Student: The target is the TATA-box-binding protein of Thermoplasmata: MVDVVVENIVVSAQVADEIDLDKLSKELPEAQYNPDLFPGLTIRSVSPRAAVILFSNGKAVCTGAKNIGDARDAVKKVCGMLGSKGFAVNKNPRVTVQNMVVSTNLKRDIDLGSIADSLKTKVEYEPERFPGLVYRTESDVVLLVFNSGRVVGTGGKSKKEMEMALKGLMEEISSIGVIEK

The starting nanobody, numbered sequentially, is: QVQLVESGGGLVQPGGSLRLSCAASGSLIIFSDHGWYRQAPGKQRELVAHILRFGMAFYADSVKGRFTISRDNAKNTVYLQMNSLKPEDTAVYYCNEQRSDNLLYYGPGRGPYVSWGQGTQVTVSS

Co-folded model of the target and the binder:
């Protein structure tokens, strides 16, 4: 098994019953808020690097963190700020993992065309539209394979889940006789 | 090049239901956020519903509890189920796709490539 790197974790939390985003945007000029295009108000953090997106129904989404602890800390920091501005907030909201993006490298050039020919409907490979091969699993996990041997996985909710999906892909590639170069 | 094709509009009586579809080609919907918007005659286009690439959905106040946005990743299609339709829901409905140039990172701000469908008419009239 090659090293699997967590690139991004997306979490959600119910941080309030509701949030008046128009009011908040006036009190927080550094926030990004354009409700005509996107219903959320975005607050960026530098340390750790993350973005927390707030919605009027009181939900928060945190993205950009590479571990759950950092994501939880980013959410709690925003809850503290909201409380200091007089918003009714959950001081210690439960955080739920919604998505995980991982990457790894097979350290070999991969003949994507040969994989596409062998796996047929299990994969999508249209290099004029997207340079990678798309492998859809039985779950919500999707793996992207590039000719350099780089693999990106998304759609899972834990590192273990993503590692199992990668193992399954590697077994399928081996079973069709494609020699790693 | 992304193409989005809406379908499922039509004429319906108040209280009725419609399901709009937005079939995407030239992109994979799992890497993008999507929205449904509407524009009535003489009005500005307004957001109706938005769905993040990992499936979390958000709605305009005027449609909450009546409309549901969803996606079928295998069919590469975004849906809007519209129930309890009212005359004020009459509009052309558009879907859009918002994506960045980096498939690994989810977040607003980088390379916002926005693609729009051609729209589908919904008319709610007795």

Tutor: The structures and effects discussed here come from a computational model: plausible, but unmeasured.

Student: In the binder, F31 in CDR1 rests on target L144, and G107 in CDR3 grazes target T63. Does F31L with G107I reduce affinity?

Tutor: No, predicted affinity increases. L31 keeps target L144 and adds F130, while I107 reaches target A51. Extra nonpolar contact probably helps, though neither change is tested alone. This variant becomes the parent.

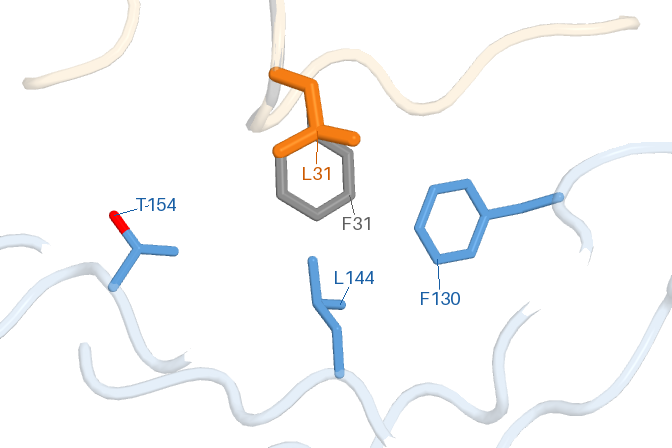
F31L near target F130, L144 and T154, with the old side chain gray, the new one orange and target residues blue. These views use one predicted model apiece and draw its polar contacts as dashes; the description keeps to bonds found in a majority of the models.

Student: Binder F58 in CDR2 touches target F55 and N57; in CDR3, L103 touches target F130 and F146, and L104 target E7 and V152. True or false: with F58D, L103V and L104N, it binds less well than the parent.

Tutor: True, predicted binding is far weaker. D58 lies against target P39 and F55, V103 trades its aromatic partners for V152, and N104 keeps only E7. Smaller or polar side chains probably cover these greasy surfaces poorly.

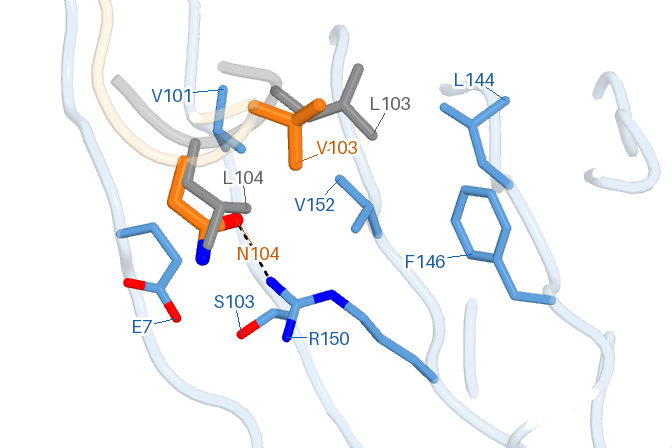
L104N and L103V near target E7, F146 and V152.

Student: In CDR3, G109 brushes target F38, and R110 hydrogen-bonds to target Q32 near the like-charged R44. Should G109D with R110T go into affinity maturation?

Tutor: Optional; predicted binding seems unaffected, so the parent stays. D109 hydrogen-bonds to target Q32 and touches F38, and T110 rests on R44. Relief from repulsion may be offset elsewhere: binder Q98 loses its hydrogen bond to target L37.

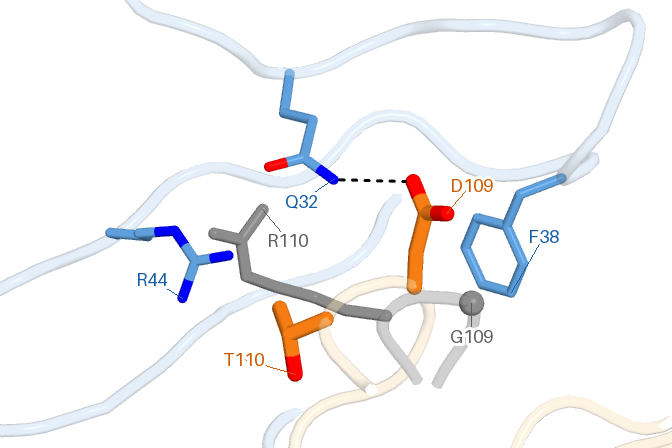
G109D and R110T beside target Q32, F38 and R44.

Student: Binder Q98, in CDR3, makes that bond to the L37 backbone, and binder F58 touches target F55 and N57. Does the F58V, Q98M variant bind less well?

Tutor: No, about as well in the model. V58 retains target F55, and M98 exchanges the hydrogen bond for contact with target F38. Nonpolar packing may compensate for the losses. Neither change is kept.

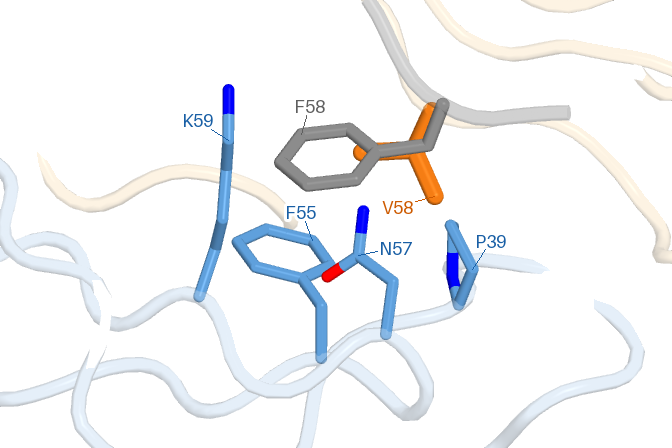
F58V near target P39, F55 and N57.

Student: In CDR2, L52 touches target F38, and F54 sits on target V10, V61, Q98 and N99. Does L52A with F54W lose or gain affinity?

Tutor: Neither, by prediction, and the parent stands. A52 has no lasting contact, and W54 keeps target V10 and N99. Binder L47 now meets target F38 and binder F58 meets V61, perhaps making up the difference.

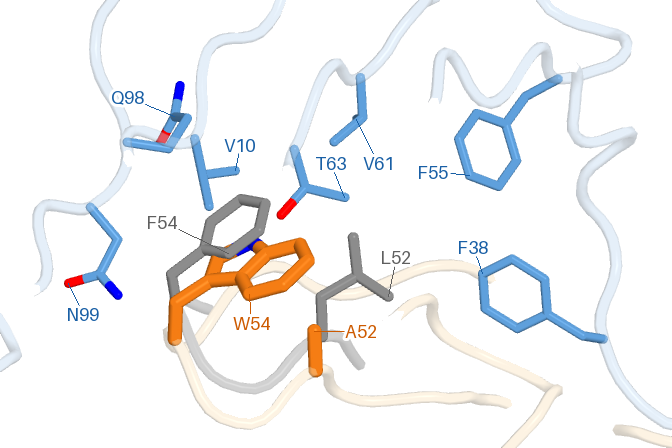
F54W and L52A near target V10, F38 and N99.

Student: Binder L52 leans on target F38, G109 skims it, and P108 in CDR3 nestles against target F38, I53 and T63. Do L52V, P108A and G109S make a better or worse binder?

Tutor: A much worse one, as modelled. None of the new residues holds a contact, the binder shifts, and its L103 and L104 lose partners. Since alanine at 52 was tolerated, I suspect the CDR3 changes, which may reshape the loop.

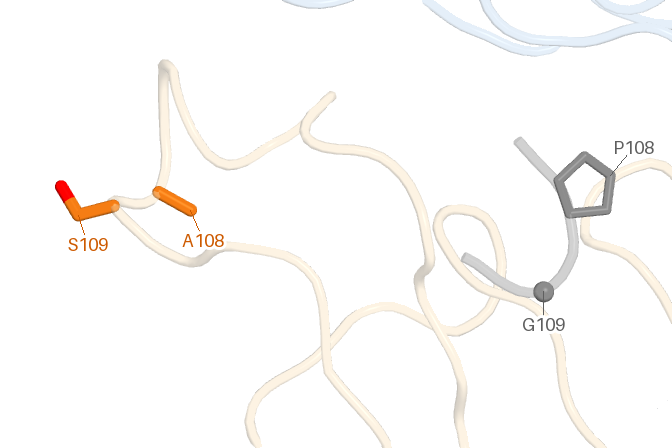
P108A and G109S, with the old binder laid onto the new pose and no target residue close enough to draw.

Student: Binder L52 contacts target F38, and L104 contacts target E7 and V152. Does L52G with L104I reduce affinity?

Tutor: Yes, predicted affinity decreases. I104 keeps both partners and adds a backbone hydrogen bond to target N8, but G52 loses F38, and binder F54 slips off target V61 and Q98. Glycine may loosen CDR2, though its effect isn't isolated.

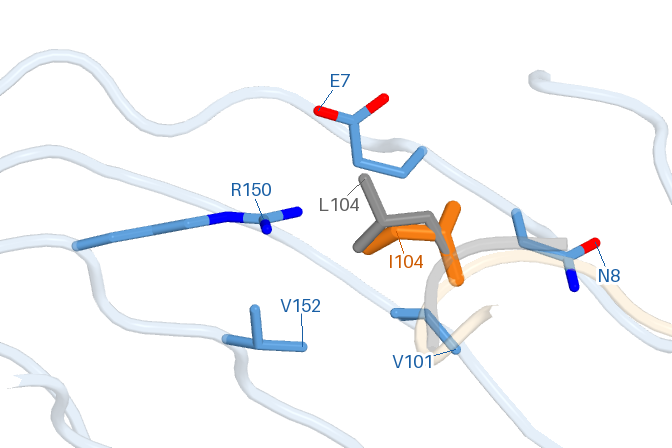
L104I near target E7, N8 and V152.

Student: Binder F58 lies on target F55 and N57. True or false: with F58Y, it binds less well than the parent.

Tutor: False; it is predicted to bind better. Y58 packs against target P39 and F55 and hydrogen-bonds to S56. Tyrosine probably suits this spot by preserving the ring while offering a hydroxyl to the polar loop. This is the new parent.

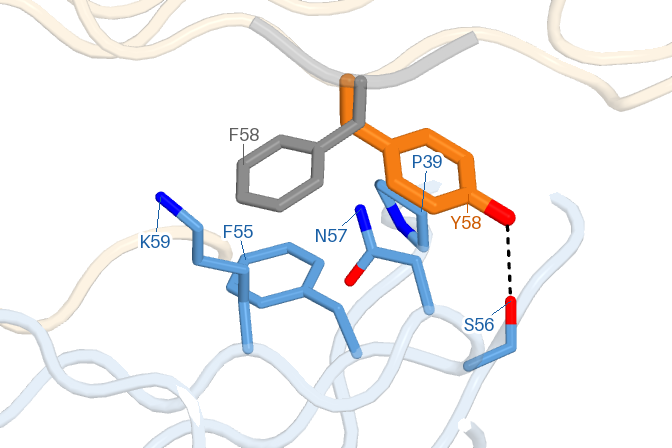
F58Y beside target P39, F55 and S56.

Student: Y106 in CDR3 hydrogen-bonds through its backbone to target T63. Should Y106G go into affinity maturation?

Tutor: No; it seems to undermine predicted binding. G106 only grazes target T63, and binder Y105 loses target R49. Glycine could make the same backbone bond, but its flexibility probably leaves the loop less well positioned.

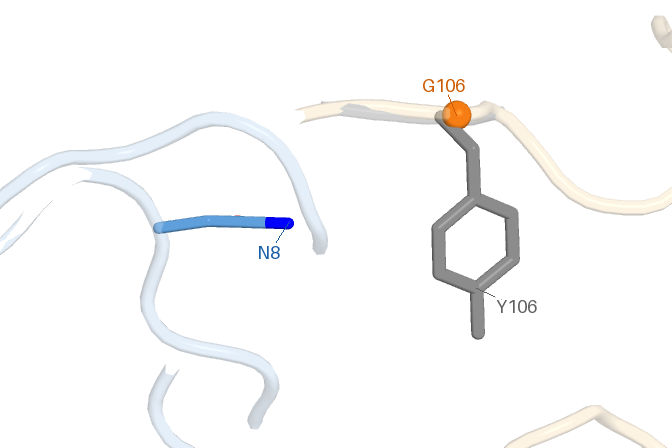
Y106G near target N8.

Student: In CDR3, Y105 touches target R49, T63 and G64, Y106 bonds to T63, and I107 touches target R44 and A51. Does the Y105V, Y106L, I107F variant bind less well?

Tutor: Yes, far less well in the prediction. L106 preserves the backbone bond, but V105 finds no steady partner and F107 keeps only target A51. Lost packing on either side of 106 is a plausible cause.

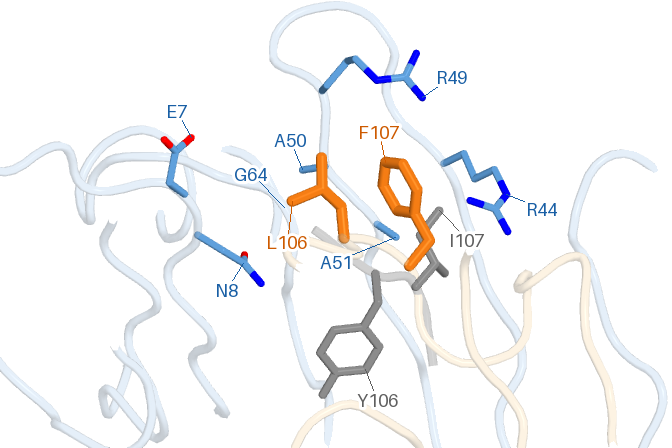
I107F and Y106L near target N8, R44 and A51.

Student: In CDR1, I30 touches target V142, and L31 target F130 and L144; binder Y105 covers target R49, T63 and G64. Do I30D, L31M and Y105E lose or gain affinity?

Tutor: They lose predicted affinity. D30 forms a salt bridge with target R136, but M31 merely skims L144 and T154, E105 hardly reaches N8, and binder Y58 loses its bond to target S56. The charge pair apparently cannot repay those losses.

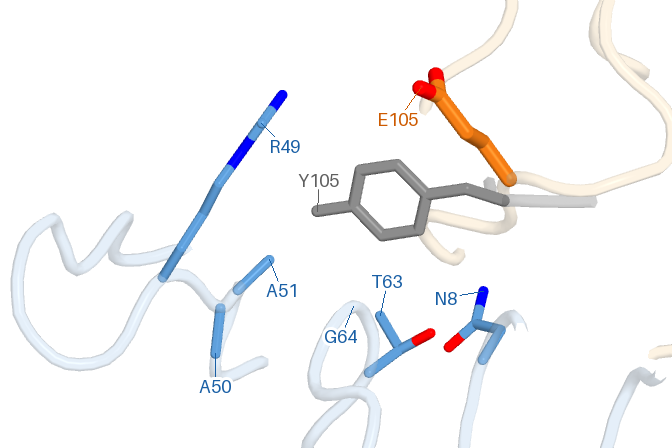
Y105E near target N8, R49, T63 and G64.

Student: In CDR2, H50 touches target F38 and P39, L52 touches F38, and F54 spans target V10, V61, Q98 and N99. Do H50F, L52D and F54L make a better or worse binder?

Tutor: A far worse one, computationally. F50 keeps only target F38, L54 only N99, and D52 nothing steady. Losing the ring at 54 and putting a charge near target F38 may both hurt.

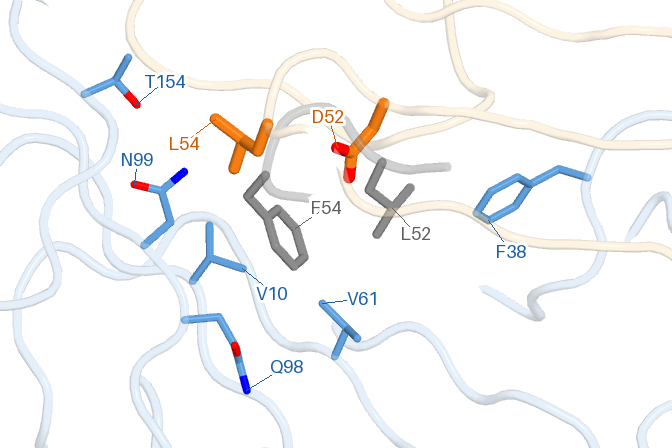
F54L and L52D near target V10, F38, V61 and N99.

Student: L28 in CDR1 rests on target F130, binder L103 on target F146, and binder F54 on the patch around target V10 and V61. Do L28E, F54P and L103I reduce affinity?

Tutor: Yes, predicted affinity falls sharply. E28 touches target V134 and pairs with R136, but approaches the like-charged E124. P54 keeps only target V10 and N99, while I103 holds F146 and adds V152. Repulsion and the missing ring are likely suspects.

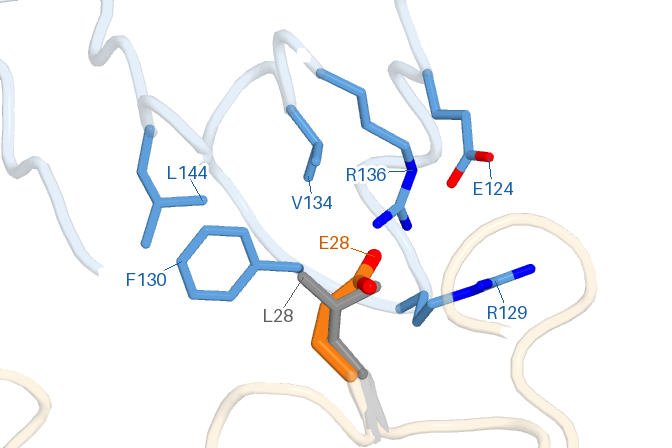
L28E near target E124, F130, V134 and R136.

Student: Binder G109 grazes target Q32 and F38, while R110 packs against and hydrogen-bonds to Q32, close to target R44. True or false: with G109F and R110N, it binds less well.

Tutor: True, according to the model. F109 meets target L37 and F38, and N110 hydrogen-bonds to R44. However, binder Y58 and Q98 lose their bonds to target S56 and L37, so the bulky ring may disturb the fit.

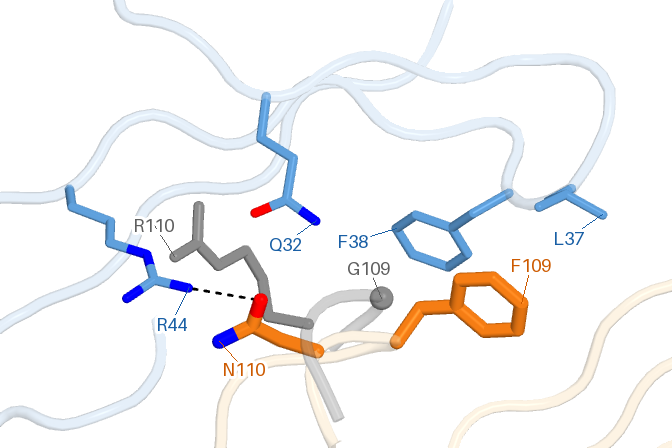
R110N and G109F beside target Q32, L37, F38 and R44.

Student: Binder P108 sits against target F38 and I53. Should P108V go into affinity maturation?

Tutor: No; it seems to undermine predicted binding severely. The binder shifts, V108 lands on target P131 and F146, and binder Y58 loses target F55 and S56. Valine is similarly sized and nonpolar, so proline's backbone constraint is probably what matters.

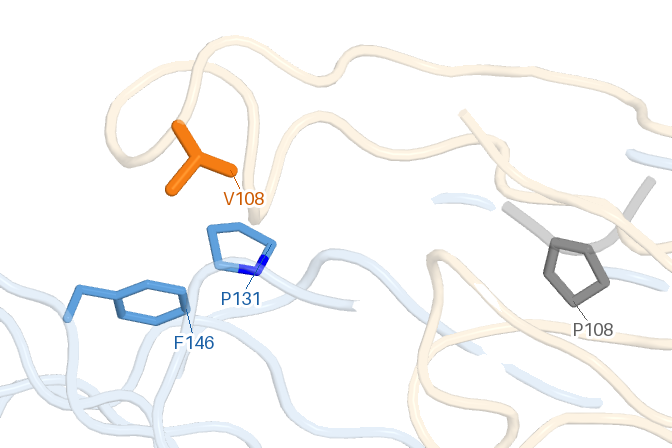
P108V near target P131 and F146, with the old binder laid onto the new pose.

Student: Binder I30 touches target V142, binder Q98 bonds to the backbone of target L37, and binder R110 bonds to target Q32 near R44. Does the I30L, Q98L, R110D variant bind less well?

Tutor: No, it is predicted to bind better, and all three changes are kept. L30 only brushes target V134 and R136, L98 packs against F38, and D110 forms a salt bridge with R44. The binder's framework Y37 and W116 also gain contacts along target D36 to F38. Turning repulsion into attraction plausibly helps, but the credit is shared.

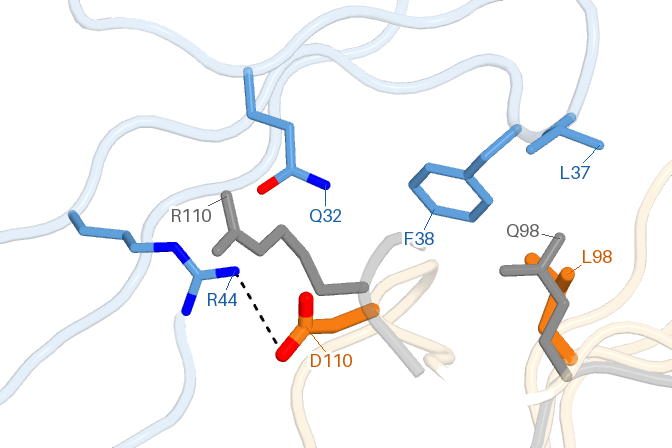
R110D and Q98L beside target Q32, L37, F38 and R44.

Student: Which design is best overall?

Tutor: That variant, carrying I30L, F31L, F58Y, Q98L, G107I and R110D. It is predicted to bind far better than the start, with a confidently modelled interface: QVQLVESGGGLVQPGGSLRLSCAASGSLILLSDHGWYRQAPGKQRELVAHILRFGMAYYADSVKGRFTISRDNAKNTVYLQMNSLKPEDTAVYYCNELRSDNLLYYIPGDGPYVSWGQGTQVTVSS

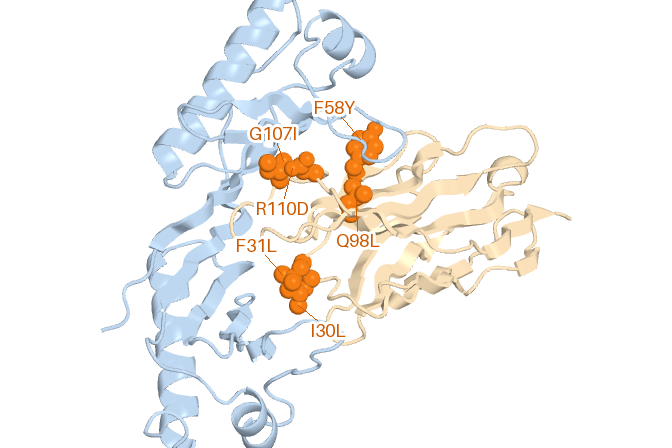
The final complex, with the target pale blue, the binder pale orange and side chains that differ from the start as orange spheres.

Student: What does this target want from a binder?

Tutor: The predictions favor broad nonpolar coverage with a few well-placed polar partners. Single changes give the clearest evidence: binder position 108 favors proline against target F38 and I53, 58 favors tyrosine beside target F55 and S56, and 106 favors tyrosine over glycine for its backbone bond to target T63.

Combined changes suggest binder leucines at 28, 31, 103 and 104 for target F130, L144, F146 and V152, an aromatic at 54 over target V10 and V61, and tyrosine at 105 by target R49. They also favor leucine at 98 against target F38, isoleucine at 107 against target A51, and aspartate at 110 facing target R44.

The predictions discourage replacing binder P108, putting glycine at 52 or 106, crowding 109, and trading nonpolar packing for charge, even when a salt bridge to target R136 results.